# Changes to a nanobody directed at a staphylococcal eL8/eL30/eS12/Gadd45 domain protein

The target was the ribosomal protein eL8/eL30/eS12/Gadd45 domain-containing protein from Staphylococcus.

Target sequence: MNQQQILNFLGLAMRAGKVKTGESVILAELKKHRLKLVLIASDASDNTKNNLINKCHSYQTPYRIISHRDDLGDALGKSARVNIGITDQGFAKKLMSMIDE

Starting nanobody, numbered sequentially along the chain: QVQLQESGGGVVGPGGSLRLACAFSGRISSNMIMAWFRQTPGEERDFVAAIQLKDDSTSYGDFVEGRFTITRDNAKNTVNLQMNFLKPEDTADYYCAAFNRDESGKNTLYWGQGTQVTVSS

A model of the two together, with the target as the first chain:
Amino acid sequence: MNQQQILNFLGLAMRAGKVKTGESVILAELKKHRLKLVLIASDASDNTKNNLINKCHSYQTPYRIISHRDDLGDALGKSARVNIGITDQGFAKKLMSMIDE
Amino acid sequence: QVQLQESGGGVVGPGGSLRLACAFSGRISSNMIMAWFRQTPGEERDFVAAIQLKDDSTSYGDFVEGRFTITRDNAKNTVNLQMNFLKPEDTADYYCAAFNRDESGKNTLYWGQGTQVTVSS
């Protein structure tokens, strides 16, 4: 796994308009089954991680725990982010493949 | 600092094929991602395909469904999009793009001028 390559690709996904962030936005999109992957910062609190994982499970949405909030935010051109939703299946499949290698 | 020039657009019948090319030059990094996007009037640009320069790994938008193939020719500094089984809904302006994340972590996306693809009977 090359984390810089993963973050680069996440940045492309953001510029392609295939990324959502923000806890309330992520929950809304999960309920509508619009997210194909949720990324969770490894340095999120246990409470935050457990809540996100439970919601992903409830809505049958894959998730991965990667990186840190500052790096995830930087990849999107934004401040620190602990949760990121991917709305496109192609980007989601590629990101999971890169993370799981 | 990155220059992109698309070519290969045109008019083709349904089921036909076209091959787009994007010549790129300037400050090129092995960490760059080259990509194709498309746009119809009044809409946002849609992701078509990407290739990472580091290892030539590829990704595609959902609507592609195996019909398009992105490749790179390192000798010519070009990225090509082979488009097969074209449908009228593939009609759009196709843009080459280069995505880079610099040493400071800043993301920059460079765009070409676009090339028109029209699929009509």

All structures and binding outcomes here were predicted by computer, and none was measured.

1. The first variant was S57D/R101N. In CDR2, S57 had only grazed target K94, while R101 in CDR3 lay against target D74 and A75 and hydrogen-bonded to the D74 backbone. Predicted binding improved greatly, and this variant became the current lead. D57 formed a salt bridge with K94 and touched target M1, N101 hydrogen-bonded to target N8, and the binder's N107 gained a backbone hydrogen bond to target R15. The new charge pair was a plausible contributor, though the two changes were not tested separately.

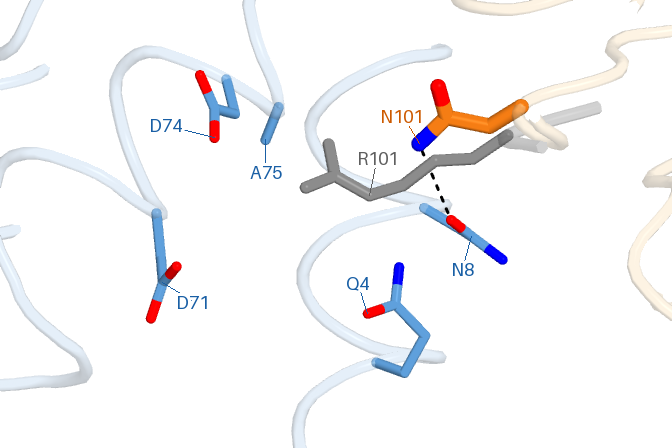
R101N is shown with target N8, D74 and A75, with the old side chain gray, the new one orange and target residues blue. Each close-up shows one of several predicted models, with close polar atoms joined by dashes; the text goes by what most predictions agree on, which may be fewer bonds.

2. Q52E/K54M altered two CDR2 residues. Q52 had touched and hydrogen-bonded to target Q5, and K54 had brushed target N2 and Q5. Predicted affinity decreased. E52 kept the hydrogen bond and M54 rested on Q5, but the binder's N101 lost its bond to target N8. Placing a charge at 52 without a positive partner may have been costly.

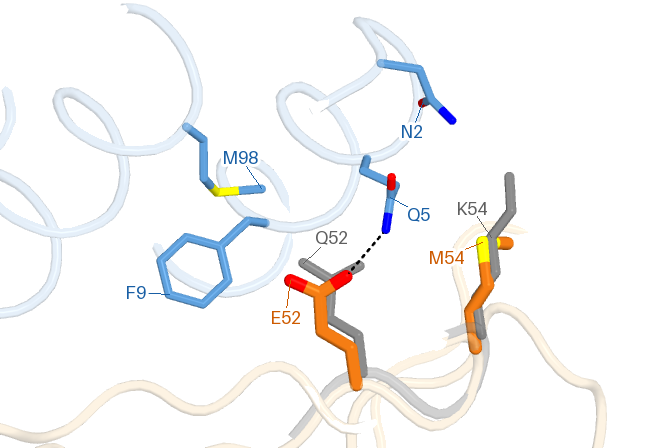
Q52E/K54M is shown with target N2, Q5, F9 and M98.

3. Next came I33Y/T58Y. In CDR1, I33 had sat against target N8, F9 and L12, and the backbone of T58 had hydrogen-bonded to target K94. The pair was predicted to be strongly deleterious. Y33 reached the same three residues, whereas Y58 lost the bond and scarcely met K94. Either bulky ring could have disturbed the fit.

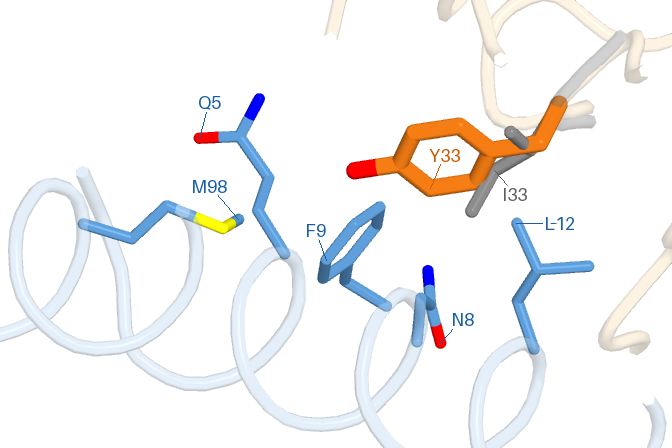
I33Y is shown with target N8, F9 and L12.

4. In S59D/N107V, the serine had rested on target F9 and K94, and the asparagine had hydrogen-bonded to target R15 and the D74 backbone. Predicted binding fell sharply, and no reliable pose emerged. Aspartate may have been unwelcome beside an aromatic ring, and valine had no side-chain group for hydrogen bonding.

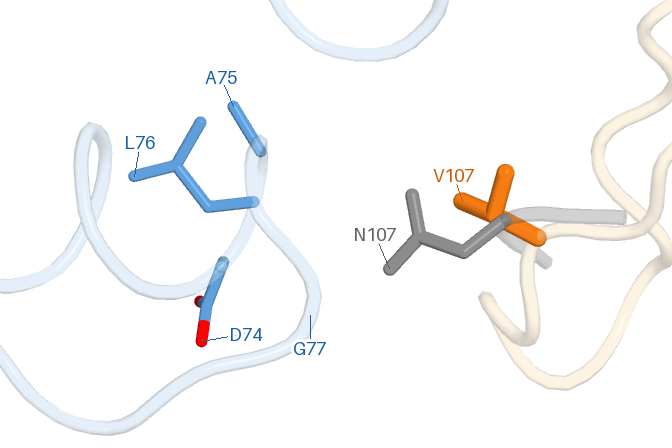
N107V is laid onto the earlier design's pose, with target D74, A75, L76 and G77.

5. D55M/F99S replaced an aspartate that hydrogen-bonded to target Q5 and a CDR3 phenylalanine that covered target N8, G11, L12 and R15. It was predicted to weaken binding greatly. M55 found no stable contact, and S99 only touched L12 and bonded to the N8 backbone. The binder's K106 gained a salt bridge with target D74, but its D62 lost one with target K93. Such distant shifts suggested that the interface had resettled, perhaps around the gap left by the ring.

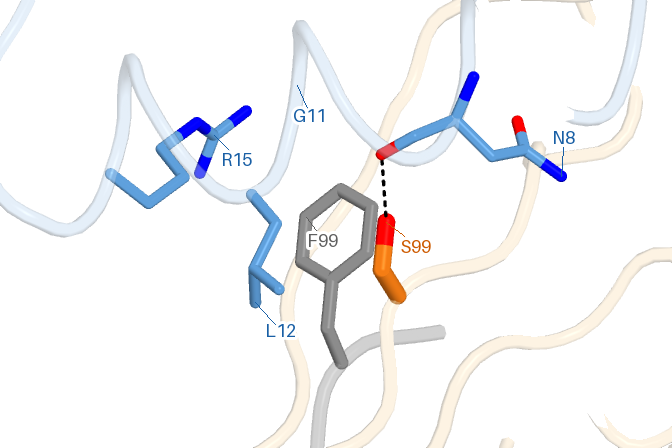
F99S is shown with target N8, G11, L12 and R15.

6. I33T/S59I changed two residues that shared target F9, with I33 also touching target N8 and L12, and S59 target K94. Predicted affinity dropped steeply. I59 added contacts with target G90 and F91, but T33 kept only a faint touch on L12. The lost nonpolar packing at 33 may have outweighed any gain, although I59 could also have contributed to the drop.

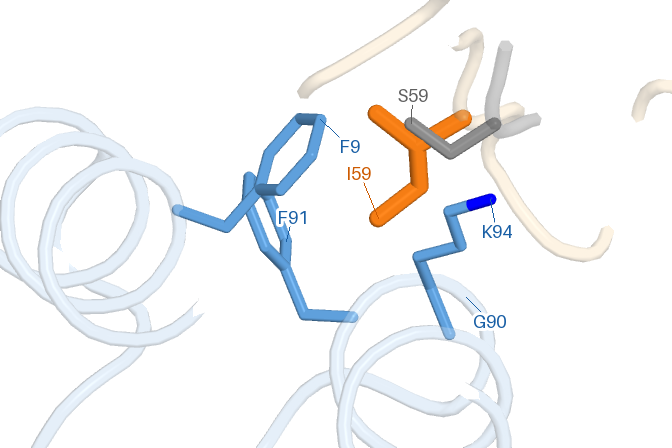
S59I is shown with target F9, G90, F91 and K94.

7. L109F enlarged a CDR3 leucine that lay on target L12 and R15. The change was predicted to be harmful. F109 touched the same residues, and the binder's D62 gained a bond to the target G90 backbone. However, D62, N101 and N107 lost their links to target K93, N8 and R15, respectively. The larger ring probably nudged the binder out of position.

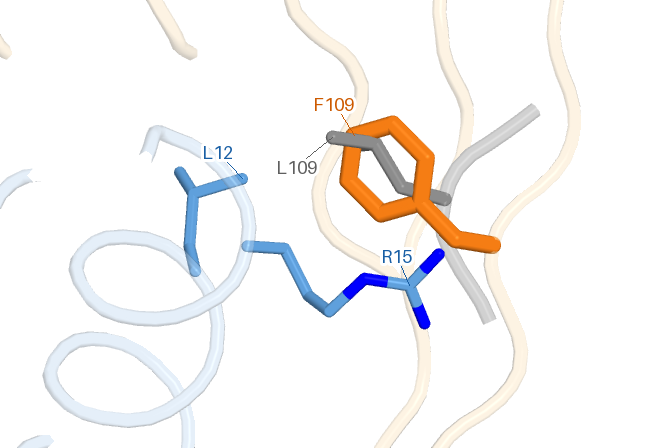
L109F is shown with target L12 and R15.

8. I33V removed one carbon from the side chain contacting target N8, F9 and L12. Predicted binding was greatly reduced. V33 lost F9 and barely reached the other two. Valine is also nonpolar and branched, so this single change suggested that the reach of isoleucine mattered.

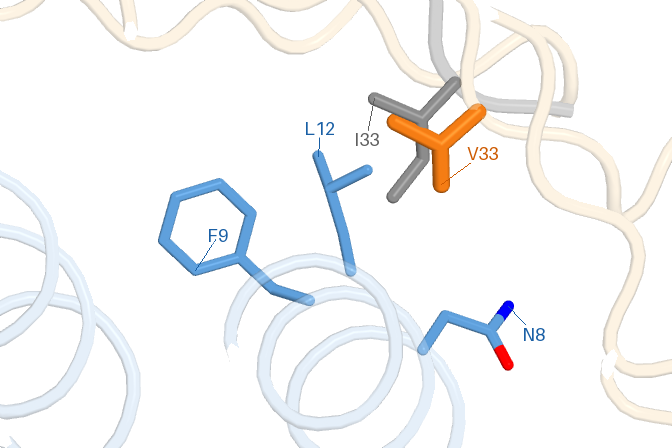
I33V is shown with target N8, F9 and L12.

9. S59D was tried alone, replacing the serine next to target F9 and K94. It was predicted to be highly deleterious, and again the complex could not be placed with confidence. This change was therefore enough to account for variant 4, leaving the effect of N107V unknown. Although a lysine was nearby, stripping water from a carboxylate beside F9 probably cost more than a charge pair could repay.

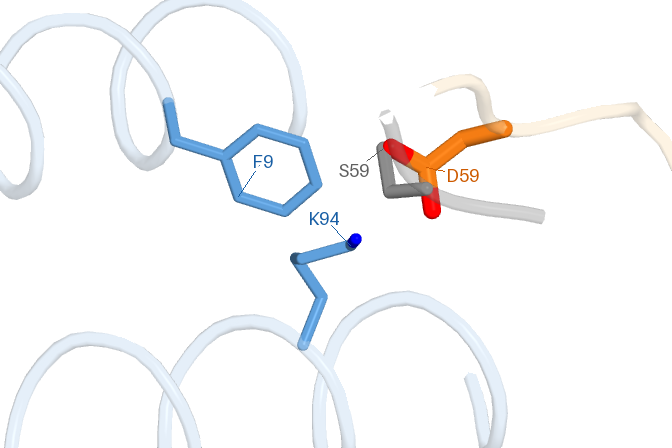
S59D is shown with target F9 and K94.

10. D57E/F99L lengthened the acid that touched target M1 and paired with target K94, and replaced the ring over target N8, G11, L12 and R15. A large decrease in affinity was predicted. E57 kept the salt bridge but left M1, while L99 held only G11 and L12. The binder's Q52, S59 and D62 also lost contacts. As in variant 5, a smaller residue at 99 covered less of the helix, a likely but unisolated cause.

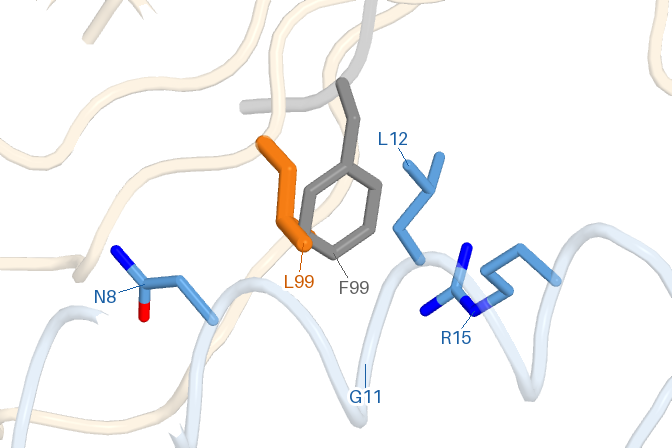
F99L is shown with target N8, G11, L12 and R15.

11. A50L/T58E changed an alanine that lightly touched target F9 and L12 and the threonine whose backbone bonded to target K94. It was predicted to weaken binding severely, and it gave no dependable pose. Leucine may have crowded a tight space, but there were no modelled contacts to distinguish that from an effect of the glutamate.

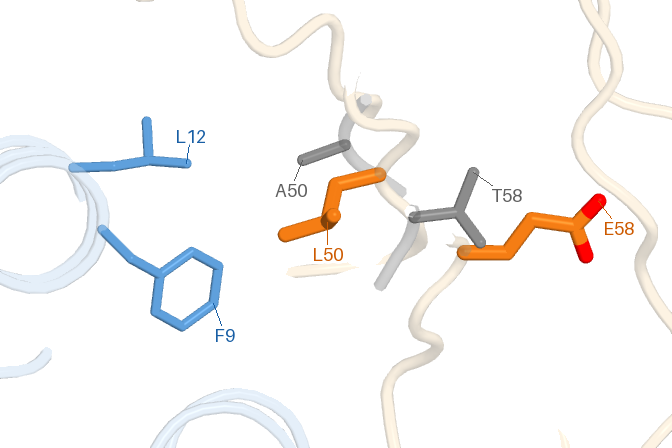
A50L/T58E is shown with target F9 and L12.

12. T58S removed a methyl group from that same threonine, which met target K94 through its backbone. The change was predicted to be neutral and was not carried forward. S58 kept the hydrogen bond, consistent with a contact that did not need the methyl.

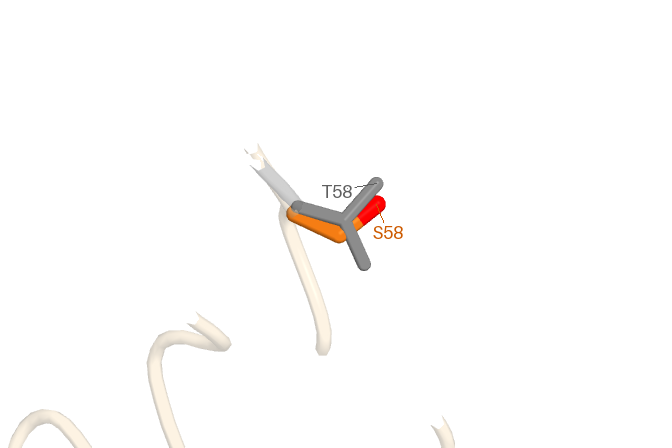
T58S is shown with no target residue close enough to be drawn.

13. K54L replaced the lysine that skimmed target N2 and Q5. Predicted binding was essentially unchanged, so the current lead stayed. L54 settled against Q5, apparently to little effect. This tolerance made Q52E the likelier cause of the decline in variant 2, though methionine at 54 was never tested alone.

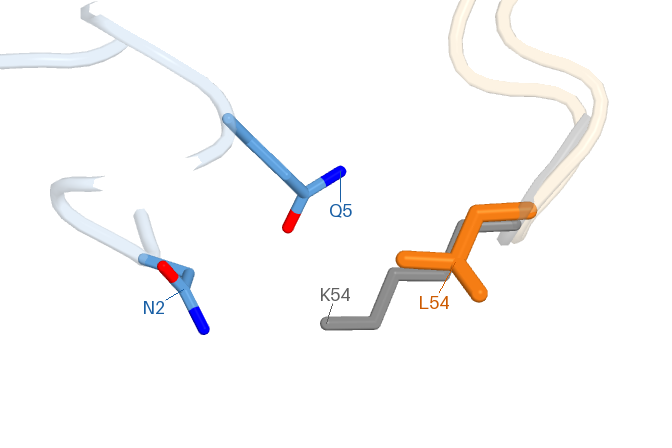
K54L is shown with target N2 and Q5.

14. Q52N/D55T changed two binder residues that hydrogen-bonded to target Q5. The combination was predicted to be very harmful. N52 only brushed target N8, T55 hardly touched Q5, and the binder's N101 lost its bond to N8. Giving up both bonds to Q5 with no new packing in return probably loosened CDR2.

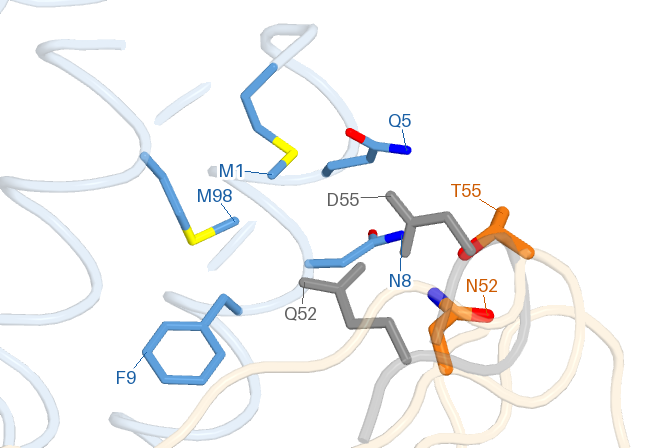
Q52N/D55T is shown with target Q5, N8, F9 and M98.

15. I33Y/K106F combined a change at the isoleucine on target N8, F9 and L12 with one at a CDR3 lysine that had no lasting contact. Predicted affinity decreased sharply. Y33 retained all three neighbors and F106 stayed clear of the target, while the binder's D55 lost its bond to target Q5. Being shared with variant 3, tyrosine was the main suspect, perhaps because it was too bulky.

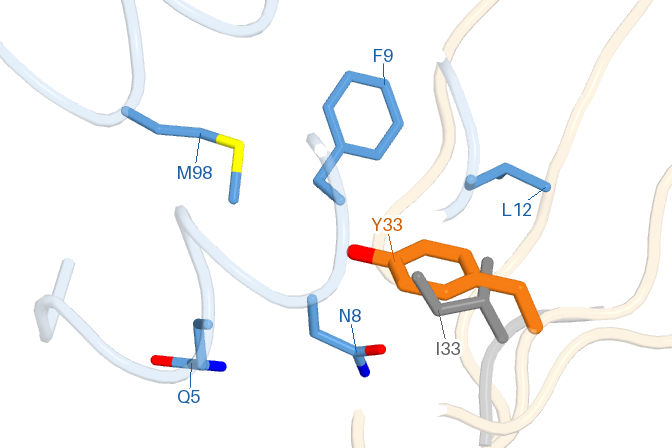
I33Y is shown with target Q5, N8, F9 and L12.

16. Q52F put an aromatic ring in place of the glutamine that touched and hydrogen-bonded to target Q5. It was predicted to strengthen binding and joined S57D/R101N in the current lead. F52 gave up the hydrogen bond but packed against target Q5, F9 and M98. Covering this largely nonpolar patch was apparently worth more than the bond, and neither glutamate nor asparagine had achieved it.

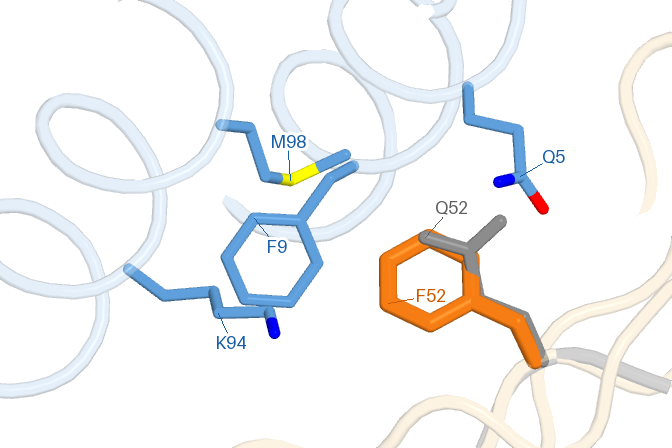
Q52F is shown with target Q5, F9, K94 and M98.

17. F99Y/N107Q added a hydroxyl to the ring on target N8, G11, L12 and R15, and lengthened an amide that now bonded to the backbone of target D74 and A75. The pair was predicted to be beneficial, and both changes entered the current lead. Y99 kept all four neighbors, Q107 also reached the backbone of target G77, and the backbone of binder N31 bonded to N8. The longer amide may have suited that stretch of backbone, but neither change could be credited alone.

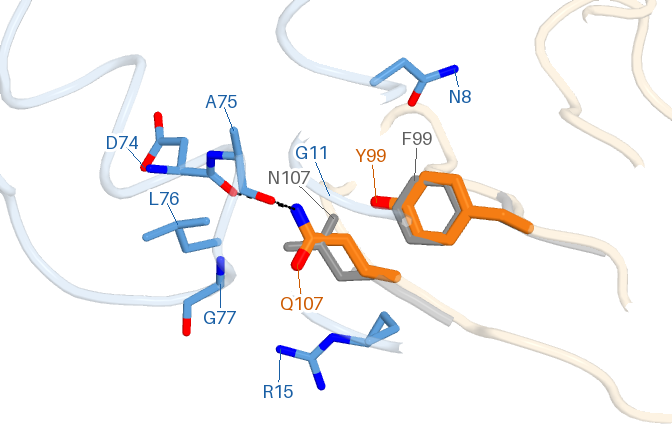
F99Y/N107Q is shown with target N8, G11, R15, D74, A75 and G77.

18. I33L moved the branch point of the side chain lying on target N8, F9 and L12. Predicted binding was reduced. L33 touched all three, and the binder's N101 even regained a bond to N8, so the contacts did not explain the result. The precise shape of isoleucine may have fitted better.

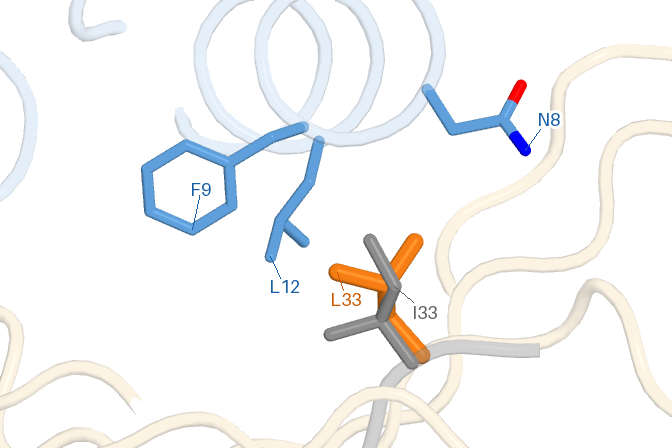
I33L is shown with target N8, F9 and L12.

19. I33T/F52W changed that isoleucine together with the phenylalanine on target Q5, F9 and M98. It was predicted to be strongly deleterious. T33 again barely met target L12, W52 exchanged Q5 for target K94, and the binder's S59 lost F9. Given variants 6 and 8, shortening residue 33 was the likely cause, and the effect of tryptophan remained unresolved.

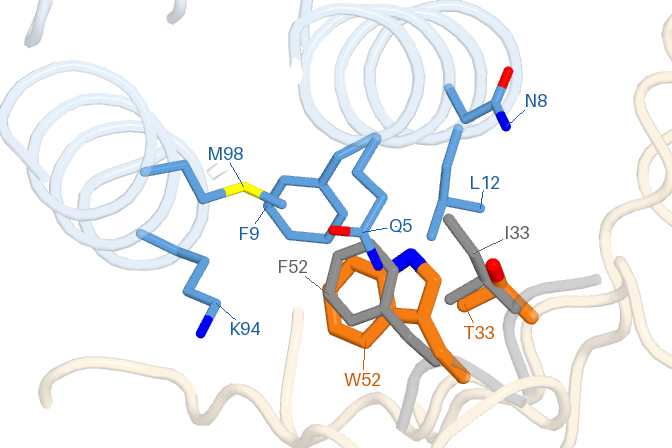
I33T/F52W is shown with target Q5, N8, F9, L12, K94 and M98.

The best design overall was variant 17, carrying Q52F/S57D/F99Y/R101N/N107Q. Its interface was modelled with confidence, and its predicted binding was far better than that of the starting nanobody.

Final sequence: QVQLQESGGGVVGPGGSLRLACAFSGRISSNMIMAWFRQTPGEERDFVAAIFLKDDDTSYGDFVEGRFTITRDNAKNTVNLQMNFLKPEDTADYYCAAYNNDESGKQTLYWGQGTQVTVSS

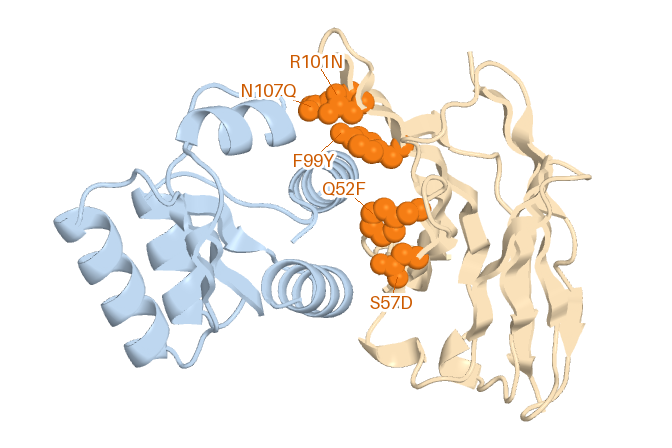
The whole final complex is shown with the target pale blue, the binder pale orange and side chains that differ from the start as orange spheres.

Taken together, the predictions favored closely fitted packing over the target helix bearing Q5, N8, F9, G11, L12 and R15. They preferred isoleucine at binder position 33, phenylalanine at 52 to reach target F9 and M98, an aromatic ring at 99 and leucine at 109. The binder's framework residues F37 and F47 extended this packing to target A16, G90 and F91.

Around that core, the favored design placed the binder's acidic D57, D62 and E44 against target K94, K93 and K18, respectively, with D55 bonding to target Q5 and Q107 to the backbone of target D74, A75 and G77. None of these was tested in isolation. Leucine at binder position 54 and serine at 58 were tolerated. The predictions argued most clearly against aspartate at 59, a shorter or reshaped residue at 33 and phenylalanine at 109. Less certainly, because the evidence came from paired changes, they also disfavored tyrosine at 33, leucine at 50, glutamate or asparagine at 52, and loss of either the ring at 99 or the aspartate at 55.